# Editing a minibinder against a MerR family regulator

The target was a MerR family transcriptional regulator from Kitasatospora phosalacinea.

Target sequence: MREIKPEPPPEGLTIAEAAEWTGVSVHTLRYYERAGLVVTGIDRTPGGRRRYHHRDLRWIDVCTRLRATGMPIRTLRRYADLVAAGVGNEPERLALLESHRAEVAERLAELGAHLAAIDHKVTTYRARLAEGSAEGLWAPAPLEAPPEAPVDEPLNKP

Starting binder: MNIEAFLKTPEERALYDRFKAMLESEEYSEDPLIKFAGAVDEKMERDGEITPEGEALFERAFELIVELDDAGYFNQ

Backbone model:
Amino acid sequence: MREIKPEPPPEGLTIAEAAEWTGVSVHTLRYYERAGLVVTGIDRTPGGRRRYHHRDLRWIDVCTRLRATGMPIRTLRRYADLVAAGVGNEPERLALLESHRAEVAERLAELGAHLAAIDHKVTTYRARLAEGSAEGLWAPAPLEAPPEAPVDEPLNKP
Amino acid sequence: MNIEAFLKTPEERALYDRFKAMLESEEYSEDPLIKFAGAVDEKMERDGEITPEGEALFERAFELIVELDDAGYFNQ
Repeated sequence: MREIKPEPPPEGLTIAEAAEWTGVSVHTLRYYERAGLVVTGIDRTPGGRRRYHHRDLRWIDVCTRLRATGMPIRTLRRYADLVAAGVGNEPERLALLESHRAEVAERLAELGAHLAAIDHKVTTYRARLAEGSAEGLWAPAPLEAPPEAPVDEPLNKP
Repeated sequence: MNIEAFLKTPEERALYDRFKAMLESEEYSEDPLIKFAGAVDEKMERDGEITPEGEALFERAFELIVELDDAGYFNQ
């Protein structure tokens, strides 16, 4: 996904403005920095207030997108550490990302199996409703009834 | 640790009480934990002073978030 966002002013964004720009909460921004995930070095005013420049915002967006894929914080921290260490460890970065990709693919396959199970139920109900024979699908046995009395209403199971 | 000297307002103390309640109940969710950690950092920034109490509270919340995330508690 690609978005066109205005470039921040030279003085950088306040934390509130950065939260709006990145789409995460102010608390998340503070947490990311203190957790060692923000490797770009956030500037501070003389009064200690954070100032976010474009490079910081782009990096935070990377962190947010990786978290959205289910990447554990521990793994994201290791990725951030590799980036902060500088050039030359790109194979280690790749291995980390490949391992996570495999985990995501495994979850996707599991969801696919769950979807197939639901599709089977949906297909069965659609076919039975179309032919007017849905009344017997998982109906409990009728309550005992006299031989010549109307059949009791069948019970549905939840 | 002198929590009362650090967490002075009723709002700050209430946030800490919810954090303690999560620890005791072991019923966790990620957003309240991140909110607590962020609020501790915000308070130290606002006060202009990094304190041992604030650092300890942040570290406790951070370690818990990582442990629970690694254990799959926050799967979506």

Every complex described here was modelled, and every binding outcome is a prediction drawn from those models rather than a measurement.

## Contacts along binder helices 2 and 3

Under the Val66Glu variant, interaction with the target was predicted to be essentially unaffected. In binder helix 3, Val66 had rested against target Ile73 and Arg74; glutamate kept the Arg74 contact and formed salt bridges with Arg74 and Arg77. Lost packing, including binder Ile34 against target His27, may have offset this and other new contacts. The starting binder remained the working design.

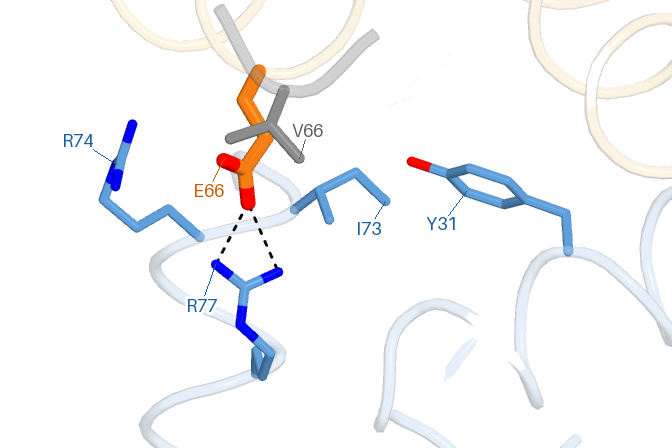
Val66Glu near target Ile73, Arg74 and Arg77, with the old side chain gray, the new one orange and target residues blue. Dashes in these pictures mark polar contacts in a single prediction; the discussion ignores those that don't recur across predictions.

In the Ile34Leu and Arg46Leu variant, predicted recognition of the target was far poorer, and the binder could not be placed reliably. In helix 2, Ile34 had nestled against target His27, Thr28 and Tyr31, while Arg46 had no consistent partner. Leucine's different branching may have fitted badly, but the edits were not separated.

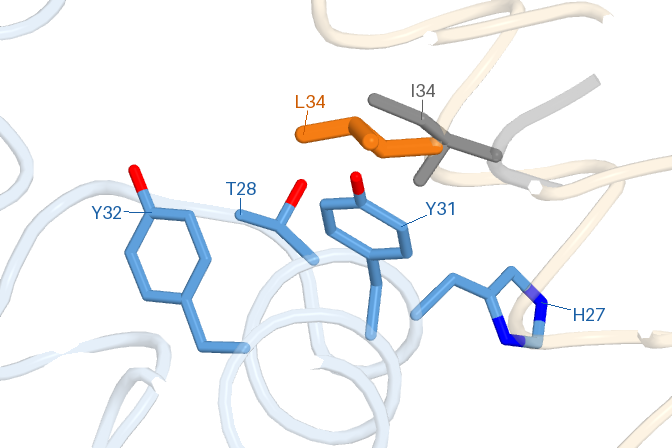
Ile34Leu beside target His27, Thr28 and Tyr31.

After Lys35Leu and Gly38Asn, the modelled interface was plausibly much less stable, with no dependable binding orientation. Binder Lys35 had lain against target His27, and Gly38 had grazed His27 and Arg30. Adding a side chain at the glycine could have crowded that approach.

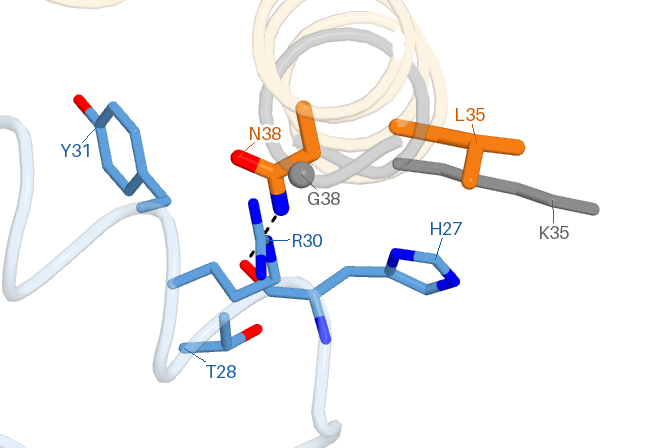
Gly38Asn and Lys35Leu near target His27 and Arg30.

Under the Leu15Ile and Phe62Lys variant, interaction was predicted to be favoured, and this became the working design. Binder Phe62 had contacted target Tyr31 and Ala35; lysine kept only Ala35. In helix 1, Ile15 brushed target His27, where leucine had made no lasting contact. These changes did not explain the gain, and neither edit could be credited alone.

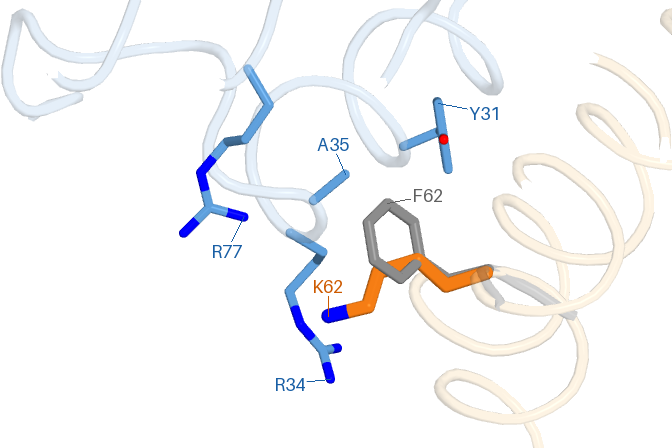
Phe62Lys near target Tyr31 and Ala35.

In the Glu42Asp and Glu45Asp variant, computed recognition was much poorer, and no trustworthy complex emerged. Binder Glu42 had leaned on target Arg30, while Glu45 had formed salt bridges with Arg30, Arg44 and Arg50. Both edits preserved charge but shortened the side chain, suggesting that reach mattered.

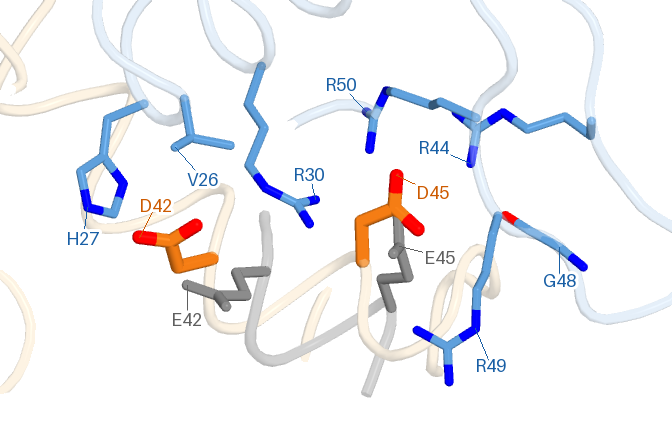
Glu42Asp and Glu45Asp laid onto the earlier pose, near target Arg30, Arg44 and Arg50.

The modelled interface after Ala39Val and Phe58Tyr was plausibly far less stable, and the binder's position became uncertain. Binder Ala39 had skimmed target His27, and Phe58 had sat against Tyr31 and Arg34. Either valine's bulk or tyrosine's hydroxyl might have been hard to accommodate.

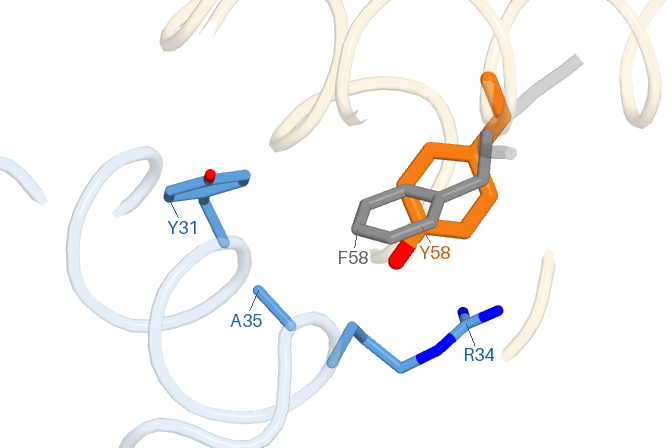
Phe58Tyr laid onto the earlier pose, beside target Tyr31 and Arg34.

Under the Gly38Gln and Lys62Tyr variant, predicted interaction was strongly disfavoured, again without a reliable placement. Binder Gly38 had lain near target His27 and Arg30, and Lys62 against Ala35. Since position 62 had previously held an aromatic ring, crowding at 38 seemed the likelier cause, though it was not isolated.

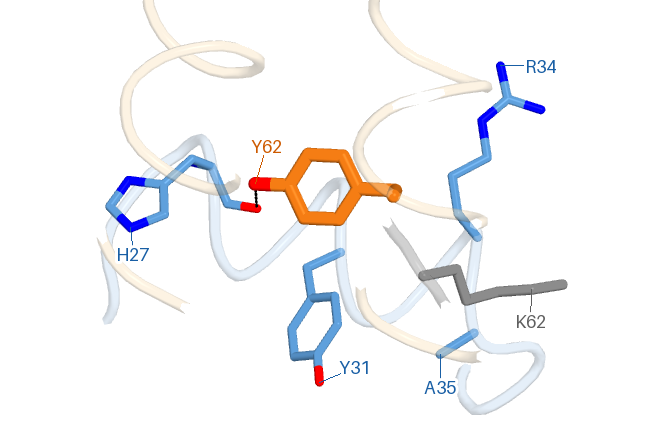
Lys62Tyr near target Tyr31 and Ala35.

## The surface around target Ile73 and Arg74

In the Val66Glu variant, now built on Ile15 and Lys62, predicted recognition was better, and the edit joined the working design. Here valine had only grazed target Tyr31, Ile73 and Arg74, whereas glutamate lay against Arg74 and paired with the charges of Arg74 and Arg77. Binder Met44, Glu45 and Phe58 also gained contacts. With less valine packing to surrender than before, the salt bridges may have become a net benefit.

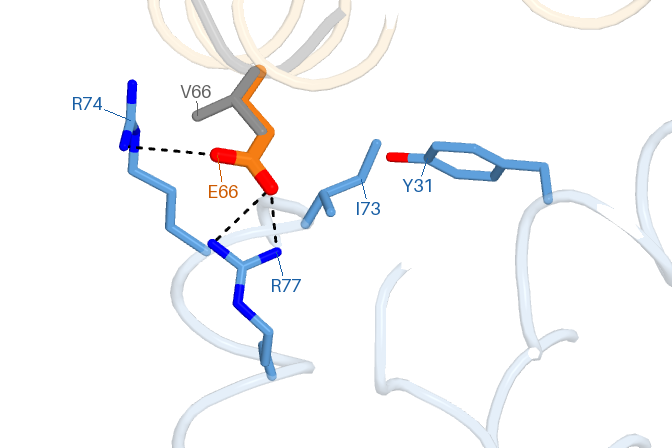
Val66Glu near target Ile73, Arg74 and Arg77.

After Asp69Ala, the modelled interface was plausibly much less stable. Binder Asp69 had formed a salt bridge with target Arg67, hydrogen-bonded to the Ile73 backbone and nestled against that residue. Alanine merely brushed Arg74, and several helix 2 contacts also disappeared. The carboxylate appeared to anchor the binder in a way that a methyl group could not.

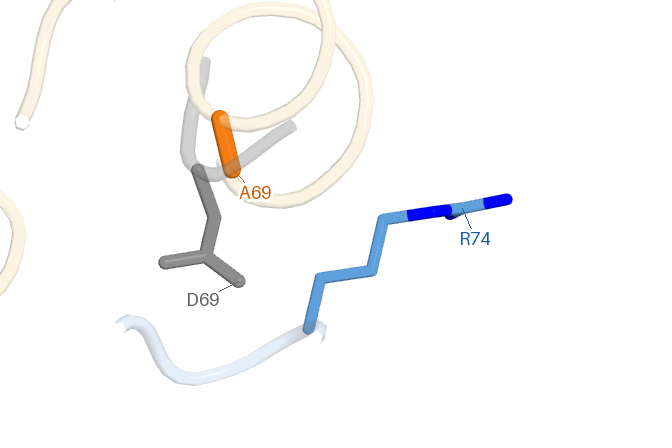
Asp69Ala near target Arg74, with the old binder laid onto the new pose.

## The arginines facing helix 2 and the neighbouring surface

Under the Pro32Asp and Met44Glu variant, interaction was predicted to be favoured, and both edits entered the working design. Binder Met44 had rested on target Arg34, and glutamate turned that contact into a salt bridge. Position 32 had no regular target partner before or after. Added negative charge may have suited this arginine-rich surface, but the individual contributions were unresolved.

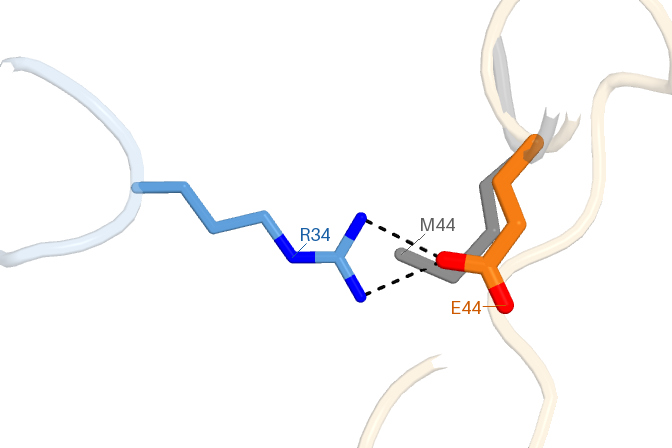
Met44Glu beside target Arg34.

In the Glu45Asp variant, computed recognition was poorer. Binder Glu45 had by then been forming salt bridges with target Arg30, Arg44, Arg49 and Arg50. Aspartate, shorter by a methylene, lost Arg49 while keeping the rest. This lone edit suggested that length mattered here as well as charge.

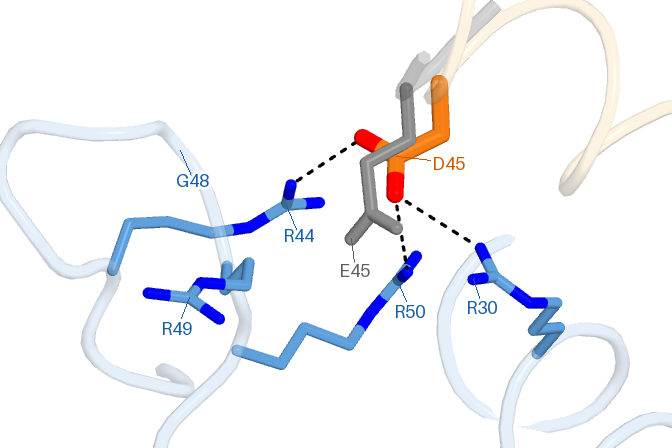
Glu45Asp among target Arg30, Arg44, Arg49 and Arg50.

The modelled interface after Ile50Glu and Lys62Arg was plausibly about as stable as before, so the working design was unchanged. In a binder loop, Ile50 had lightly touched target Arg34, and glutamate found no steady partner. Binder Arg62, like lysine, met target Ala35 while lying near the like charge of Arg77.

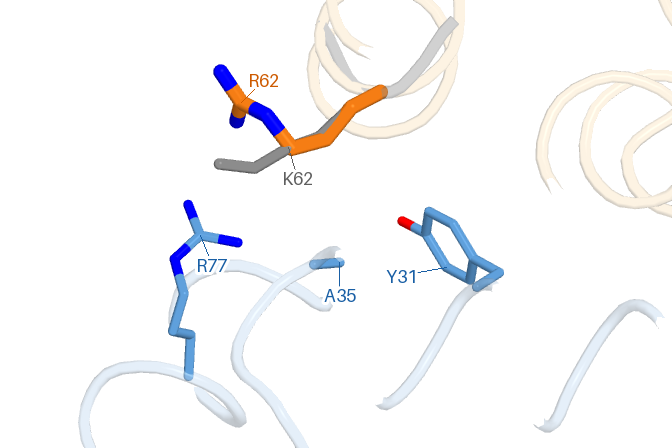
Lys62Arg near target Ala35 and Arg77.

Under the Glu45Arg and Glu55Leu variant, predicted interaction was heavily disfavoured. Binder position 45 exchanged its salt bridges for a positive charge close to target Arg44 and Arg50. Position 55 only skimmed target Arg34 with either side chain, so the charge reversal was the more probable cause.

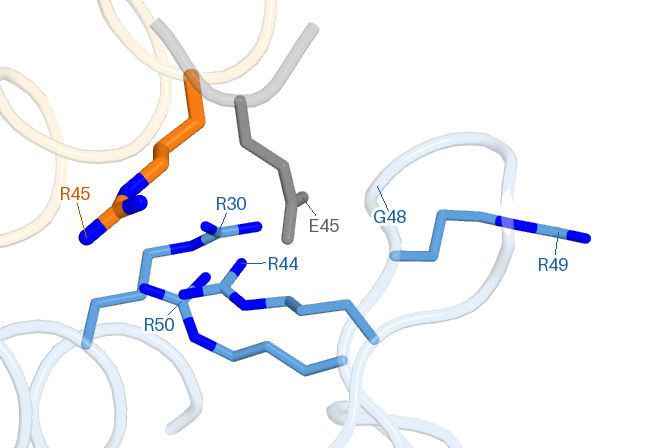
Glu45Arg near target Arg30, Arg44 and Arg50.

In the Ile34Asp and Ala39Thr variant, predicted recognition was far poorer, leaving no credible docked arrangement. Binder Ile34 had supplied a nonpolar surface to target His27, Thr28 and Tyr31, which a short, charged aspartate was unlikely to replace. Threonine also added bulk where Ala39 had grazed His27, and either edit could have contributed.

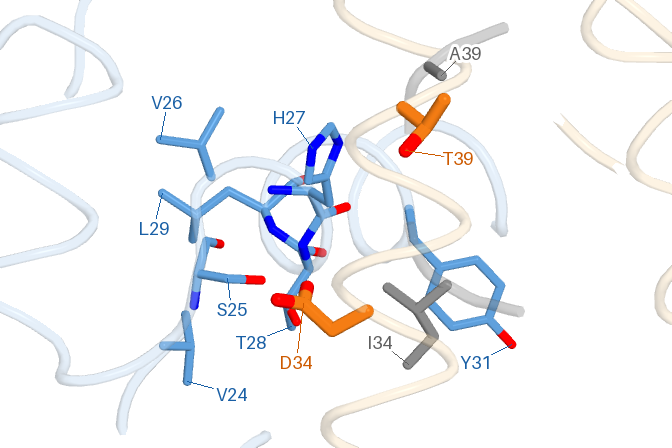
Ile34Asp and Ala39Thr laid onto the earlier pose, near target His27, Thr28 and Tyr31.

After Ile15Met and Glu45Gly, the modelled interface was plausibly far less stable. Binder position 15 made no persistent target contact with either residue. Glycine removed all of Glu45's salt bridges and may also have loosened helix 2, making it the likelier source of the decline.

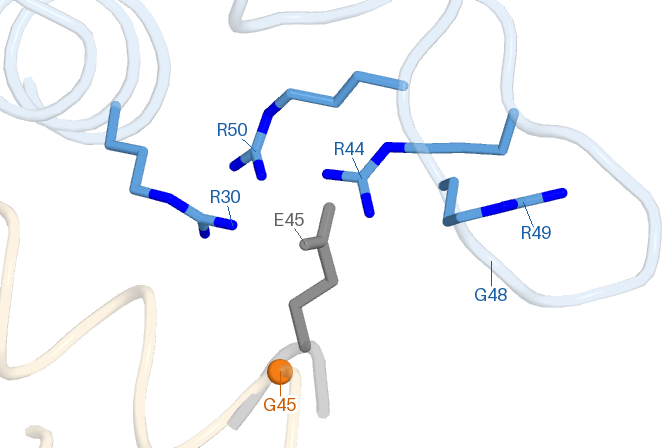
Glu45Gly near target Arg30, Arg44, Arg49 and Arg50.

## The sites at target His27, Arg74 and Arg34

Under the Ala39Arg and Glu66Lys variant, predicted interaction was strongly disfavoured. Binder Arg39 made fuller contact with target His27 than alanine had. Lys66, however, lost glutamate's packing with target Ile73 and Arg74 and its salt bridges to Arg74 and Arg77. That loss probably dominated, although both edits added positive charge against a basic surface.

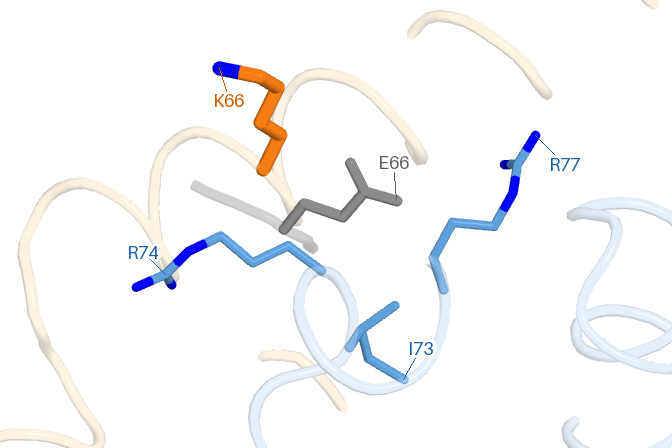
Glu66Lys near target Ile73, Arg74 and Arg77.

In the Glu44Ala variant, computed recognition was essentially intact, and the working design kept glutamate. Binder Ala44 only brushed target Arg34, where Glu44 had made a salt bridge. That bridge therefore seemed dispensable, and the earlier paired gain may have owed more to Pro32Asp or to removing methionine.

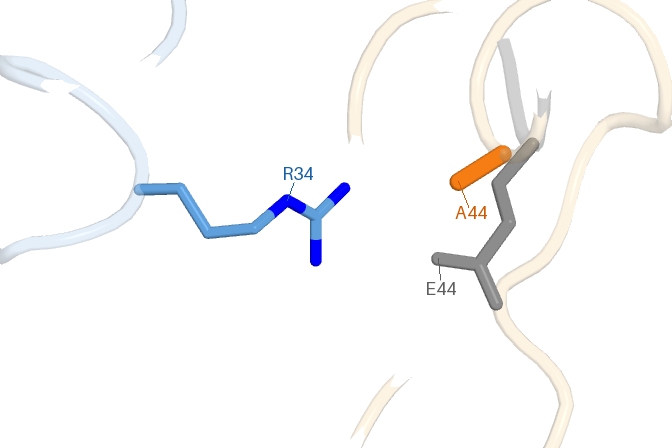
Glu44Ala beside target Arg34.

## What the target wants from a binder

The best design carried Leu15Ile, Pro32Asp, Met44Glu, Phe62Lys and Val66Glu. It was predicted to bind far better than the starting binder, with a confidently modelled interface.

Final binder: MNIEAFLKTPEERAIYDRFKAMLESEEYSEDDLIKFAGAVDEKEERDGEITPEGEALFERAKELIEELDDAGYFNQ

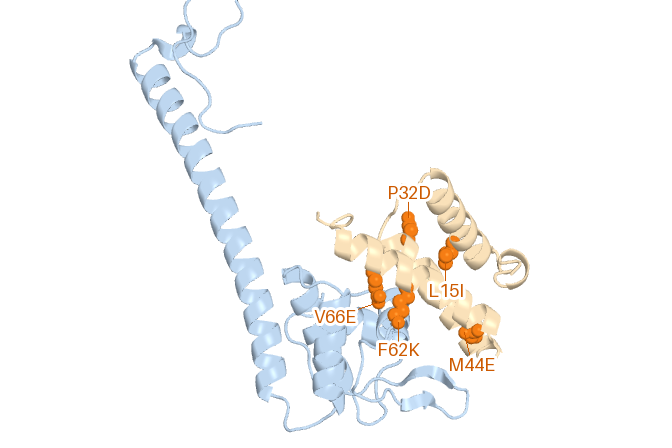
The whole final complex, with the target pale blue, the binder pale orange and side chains that differ from the start as orange spheres.

The predictions favoured acidic side chains placed to reach the target's arginines. The clearest cases on the binder were Glu45, long enough to span target Arg30, Arg44, Arg49 and Arg50; Asp69, engaging Arg67 and the Ile73 backbone; and Glu66, facing Arg74 and Arg77, though its benefit depended on the rest of the design. Binder Glu30, Asp41 and Asp70 also formed salt bridges but were never edited.

The models also favoured retaining nonpolar Ile34 and Phe58, which lay against target Tyr31 together with the unedited Ile65, and keeping binder Gly38 and Ala39 small near target His27. Evidence at 34, 38, 39 and 58 came only from paired edits. Binder position 44 accepted glutamate or alanine, and 62 accepted lysine or arginine. The changes the predictions argued against were shortening Glu45, removing the acid at 45 or 69, placing positive charge at 45 or 66 and, less certainly, reshaping Ile34 or crowding target His27.